The starting design is a nanobody directed at a bacterial SnoaL-like domain-containing protein. Every structure and binding outcome described here comes from computation, not experiment.

Target sequence: MSDKNKAILEEANAAIAEGNNEGFLSCCTDDTEWMFVGDKTLKGKEAVRQYMAMTYIEPPKFMVSNLIAEGNFVTALGDITMKDEDGKAAHYSYCDIWRFRDGKIVELRAFVIKT

Starting design: EVQLVESGGGLVQPGGSLRLSCAASGFSIGDDVYIHWVRRAPGKGEELVARISASRGTTYYADSVKGRFTISADISKNTAYLQMNSLRVEDTAVYYCARFYANPHPTLPADRFAHWGQGTLVTVSS

Numbering runs sequentially along each chain, not by an antibody scheme. The binder's CDR3 supplies most of the interface, with His105 through Pro109 lying against largely aromatic and aliphatic target side chains. CDR1, CDR2 and the framework cover the target's stretch from Gln50 to Glu58. Each mutant is compared with the parent sequence, the best design up to that point.

## Mutant 1

The edits are arginine 112 to histidine and alanine 114 to serine. The arginine forms a salt bridge with target Asp39, while the alanine has no lasting contact. The pair is predicted to be advantageous and is carried forward. The histidine rests against target Tyr92 and hydrogen-bonds to it, although binder Asp111 loses its salt bridge to target Lys40. Neither edit can be credited alone.

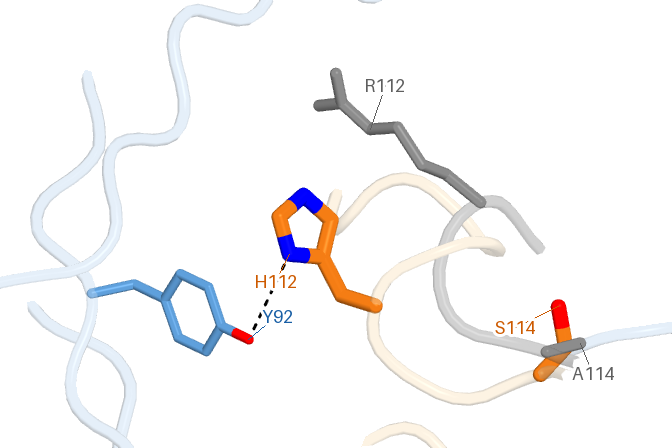
Arginine 112 to histidine and alanine 114 to serine near target Tyr92, with old side chains gray, new ones orange and target residues blue. Each close-up shows one of several predicted models, with close polar atoms joined by dashes; only those that persist from model to model count as bonds in the text.

## Mutant 2

Arginine 99 to lysine accompanies leucine 108 to lysine. The arginine grazes target Glu85, and the leucine sits among target Met82, Tyr92 and Val112. This is a poorer predicted binder. Binder Lys99 has no stable partner, while Lys108 keeps the leucine's neighbours, possibly at the cost of putting charge in nonpolar surroundings.

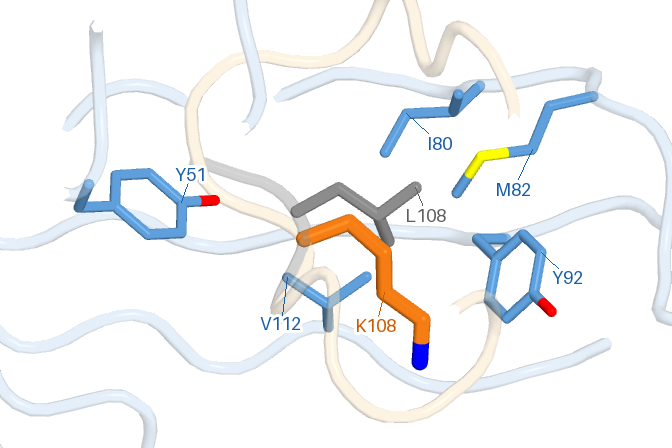
Leucine 108 to lysine, with target Tyr51, Met82, Tyr92 and Val112.

## Mutant 3

This mutant combines arginine 51 to isoleucine, proline 104 to isoleucine and proline 106 to methionine. On the target, the arginine touches Ala53 and Ile57, the first proline Met82, and the second Tyr56 and Pro60 through Phe62. The set is predicted to be severely damaging. Methionine reaches target Phe24, Trp34 and Trp98, but the hydrogen bond to the Ala53 backbone disappears. Removing two prolines may also loosen CDR3.

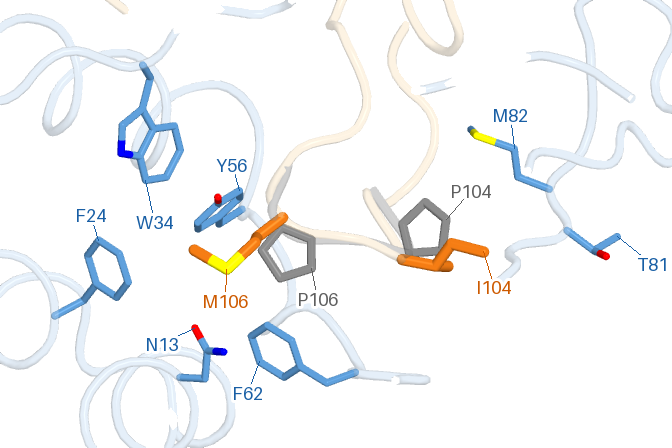
Proline 106 to methionine and proline 104 to isoleucine, with target Phe24, Trp34, Tyr56, Phe62 and Met82.

## Mutant 4

Alanine 54 to proline alters a CDR2 residue with no persistent target contact. The edit is predicted to be tolerated, and the parent sequence stays. Proline also lies clear of the target, which probably explains the similar result.

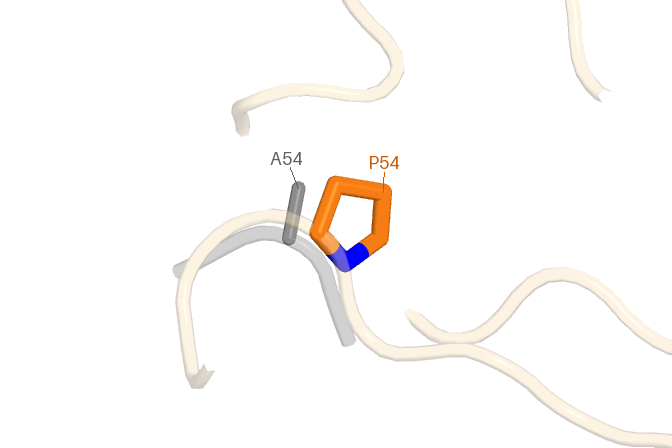
Alanine 54 to proline, with no target residue close enough to draw.

## Mutant 5

Alanine 102 to tyrosine enlarges a residue that just brushes target Ile57 and Glu58. A poorer predicted binder results. The ring meets Glu58, but binder Pro106 and Thr107 lose touch with target Lys61 and Trp34, suggesting that the bulk shifts the loop.

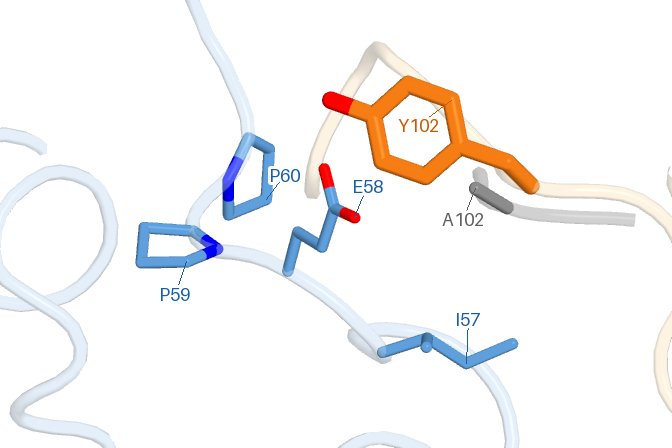
Alanine 102 to tyrosine, beside target Ile57 through Pro60.

## Mutant 6

Histidine 112 to alanine removes the ring that hydrogen-bonds to target Tyr92. This is predicted to be tolerated, though it is not carried forward. Alanine only skims target Met82 and Tyr92, while binder Asn103 gains a hydrogen bond to target Tyr51. Either that bond compensates or the histidine contributes little.

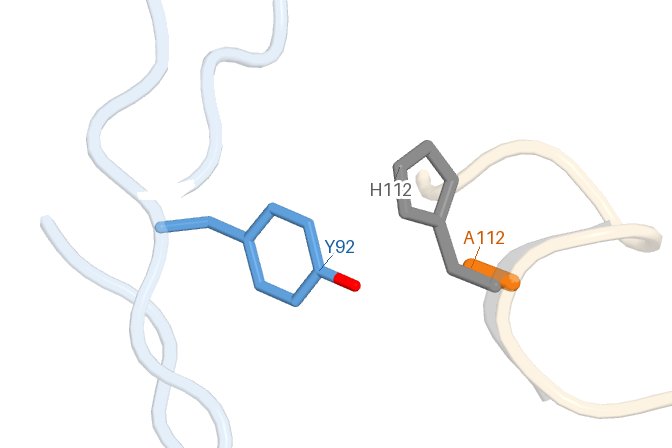
Histidine 112 to alanine, beside target Tyr92.

## Mutant 7

Proline 109 to asparagine changes the residue lying against target Phe36. The edit is predicted to be damaging. Asparagine keeps that contact and hydrogen-bonds to target Asp39, but binder His112 loses its bond to target Tyr92. Proline's rigidity may be worth more than the added polar contact.

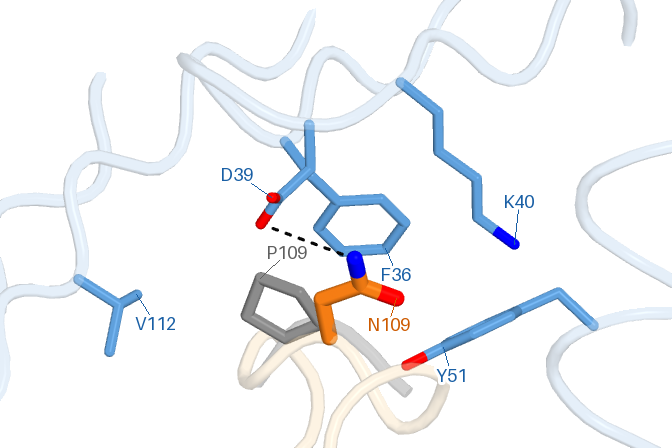
Proline 109 to asparagine, with target Phe36, Asp39 and Lys40.

## Mutant 8

Proline 106 to tyrosine replaces the residue nestled against target Tyr56 and Pro60 through Phe62. The mutant is a poorer predicted binder, even though tyrosine reaches target Ile16 and Trp98 and hydrogen-bonds to Asn13. Extra reach apparently cannot replace proline's compact shape and restrained backbone.

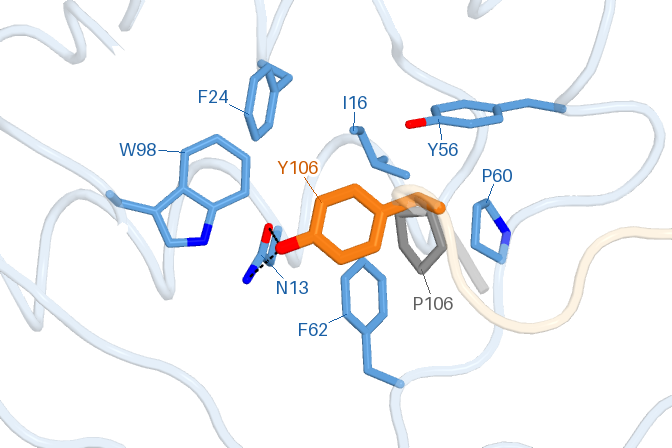
Proline 106 to tyrosine, among target Asn13, Ile16, Tyr56, Phe62 and Trp98.

## Mutant 9

Histidine 105 to tryptophan enlarges a ring touching target Phe62, Ile80 and Tyr94. This better predicted binder becomes the parent sequence. Tryptophan retains only Ile80 in this model, while binder Pro109 gains contact with target Asp39. The contacts do not readily explain the improvement.

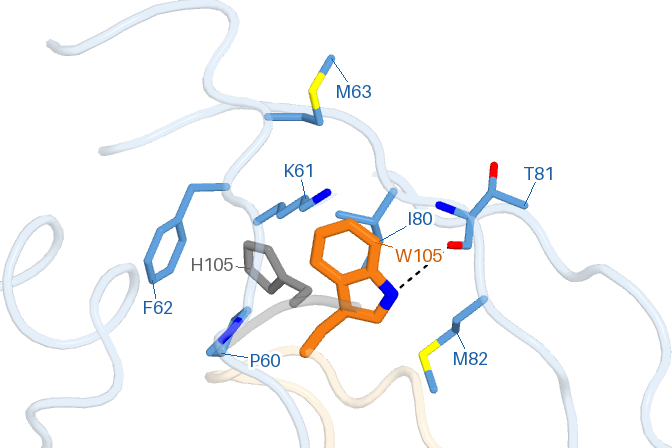
Histidine 105 to tryptophan, with target Phe62, Ile80 and Met82.

## Mutant 10

Aspartate 111 to serine changes a side chain lying close to target Asp39. The edit is predicted to be advantageous and is kept. Serine hydrogen-bonds to Asp39, and binder Glu46 gains a salt bridge with target Lys40. Trading repulsion between two acids for a hydrogen bond is the likely benefit.

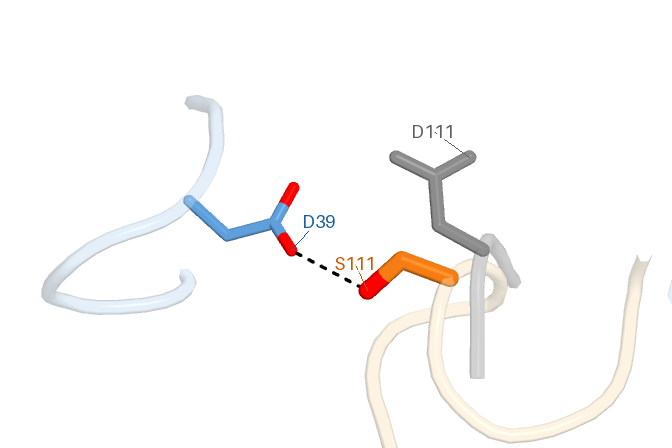
Aspartate 111 to serine, beside target Asp39.

## Mutant 11

The edits are arginine 99 to isoleucine, leucine 108 to isoleucine and phenylalanine 113 to tryptophan. On the target, arginine bonds to the Glu85 backbone, leucine touches Met82, Tyr92 and Val112, and phenylalanine meets Thr55 and Met82. The result is a far poorer predicted binder. These positions lose target Glu85, Val112 and Thr55, while gaining Ile80. Altered side-chain shapes may spoil the fit, but their effects cannot be separated.

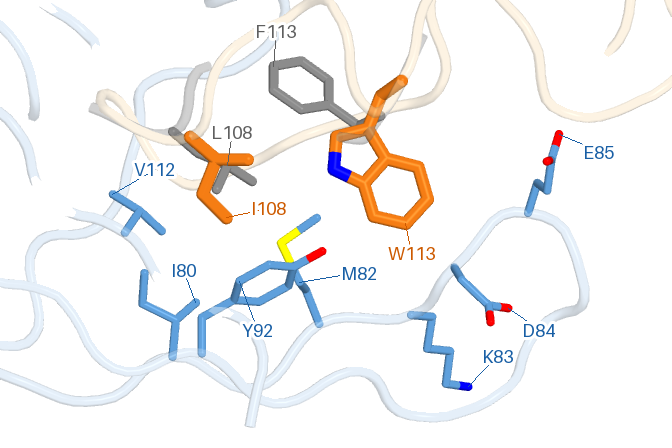
Leucine 108 to isoleucine and phenylalanine 113 to tryptophan, with target Ile80, Met82, Tyr92 and Val112.

## Mutant 12

Tyrosine 34 to phenylalanine comes with arginine 51 to glycine. Both original residues touch target Ile57, and the arginine hydrogen-bonds to the target's Ala53 backbone. Together the edits are predicted to be damaging. Phenylalanine preserves its contact whereas glycine makes none, so losing arginine is the likelier cause, though it is not tested alone.

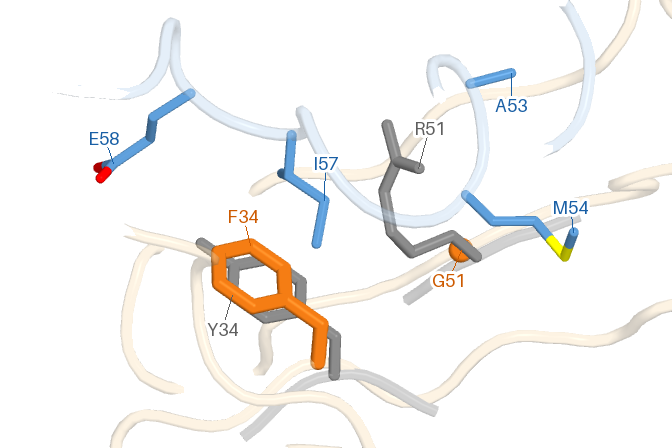
Arginine 51 to glycine and tyrosine 34 to phenylalanine, near target Ala53 and Ile57.

## Mutant 13

Here tryptophan 105 to histidine joins proline 109 to leucine and histidine 112 to arginine. On the target, tryptophan now touches Ile80 and Tyr94, proline meets Phe36, Asp39 and Val112, and histidine bonds to Tyr92. The combination is predicted to be strongly damaging. Leucine exchanges target Val112 for Lys40, and binder Glu46 and Ser111 lose their bonds to target Lys40 and Asp39. That disruption may outweigh the new contacts of binder His105 and Arg112 with target Phe62 and Glu85.

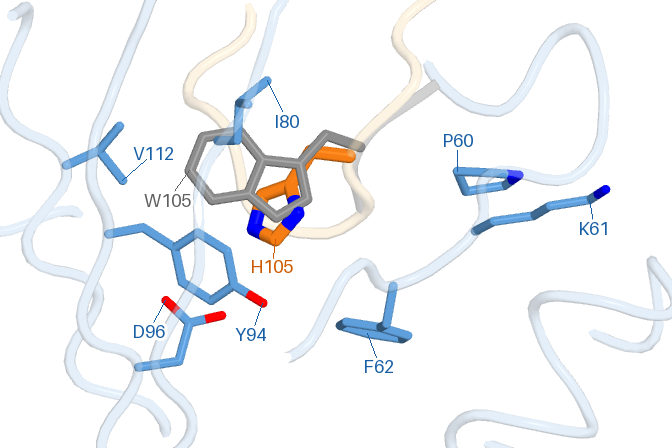
Tryptophan 105 to histidine, with target Phe62, Ile80 and Tyr94.

## Mutant 14

Proline 104 to glycine joins tryptophan 105 to histidine and histidine 112 to tyrosine. On the target, proline contacts Met82 and the Lys61 backbone, tryptophan Ile80 and Tyr94, and histidine Tyr92. This is a better predicted binder, and all three edits enter the parent sequence. Glycine keeps the backbone bond, and binder His105 adds target Phe62. Tyrosine lies against target Tyr92 and Val112 and hydrogen-bonds to the target backbone at Val112 and Glu85. It plausibly helps, but no mutant isolates it.

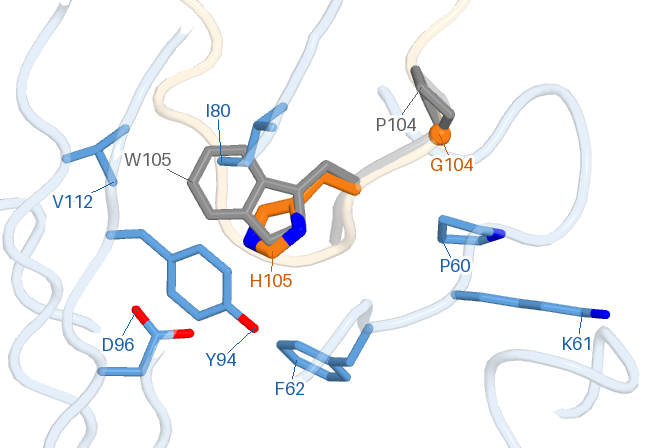
Tryptophan 105 to histidine and proline 104 to glycine, with target Lys61, Phe62, Ile80 and Tyr94.

## Mutant 15

Proline 106 to serine alters a residue surrounded by target Ile16, Tyr56 and Pro60 through Phe62. The change is predicted to be damaging. Serine touches target Trp34 and keeps a backbone bond to Tyr56, but gives up proline's nonpolar contacts. As with the larger replacements, both fit and loop rigidity probably suffer.

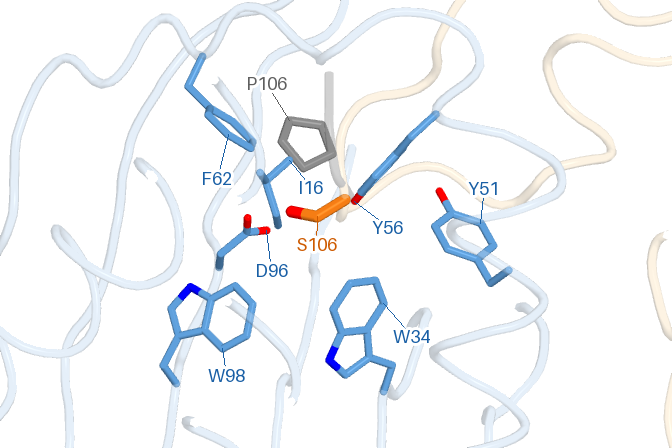
Proline 106 to serine, among target Ile16, Trp34, Tyr56 and Phe62.

## Mutant 16

Glycine 104 to arginine is paired with serine 114 to aspartate. Glycine shares a backbone hydrogen bond with target Lys61, and serine lightly touches target Glu85. A much poorer predicted binder follows. Arginine loses that bond and only grazes target Pro60, while aspartate finds no regular partner. A displaced backbone and added negative charge near Glu85 could each contribute.

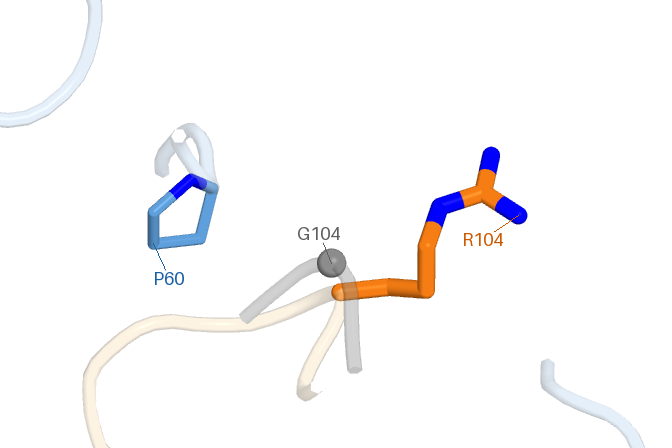
Glycine 104 to arginine, beside target Pro60.

## The resulting design

Mutant 14 is the best overall and a far better predicted binder than the start, with a confidently modelled interface. It differs from the start by carrying Gly104, Ser111, Tyr112 and Ser114.

Final design: EVQLVESGGGLVQPGGSLRLSCAASGFSIGDDVYIHWVRRAPGKGEELVARISASRGTTYYADSVKGRFTISADISKNTAYLQMNSLRVEDTAVYYCARFYANGHPTLPASYFSHWGQGTLVTVSS

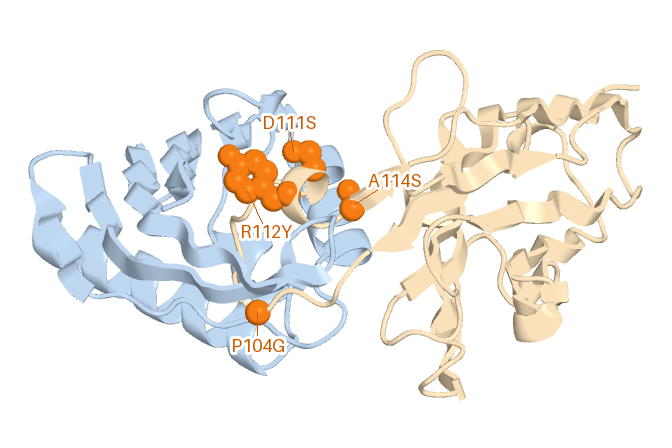
The final complex, with the target pale blue, the binder pale orange and side chains that differ from the start as orange spheres.

The predictions favor a CDR3 that fits the target's nonpolar surface closely. In the binder, that means a ring at 105 against target Ile80, proline at 106 by target Tyr56 and Phe62, and proline at 109 on target Phe36. Combined edits also support keeping binder Leu108 and Phe113 against target Met82.

Around this core, the models prefer a small neutral hydrogen-bonding residue at binder position 111, facing target Asp39. With less certainty, they favor binder Tyr112 beside target Tyr92, and bonds from binder Arg51, Arg99 and Gly104 to the target backbone at Ala53, Glu85 and Lys61. In the binder, they argue against an acid at 111, a bulky ring at 102, probably positive charge at 104 or 108, and replacing Pro106 or Pro109, even when the substitute makes new contacts.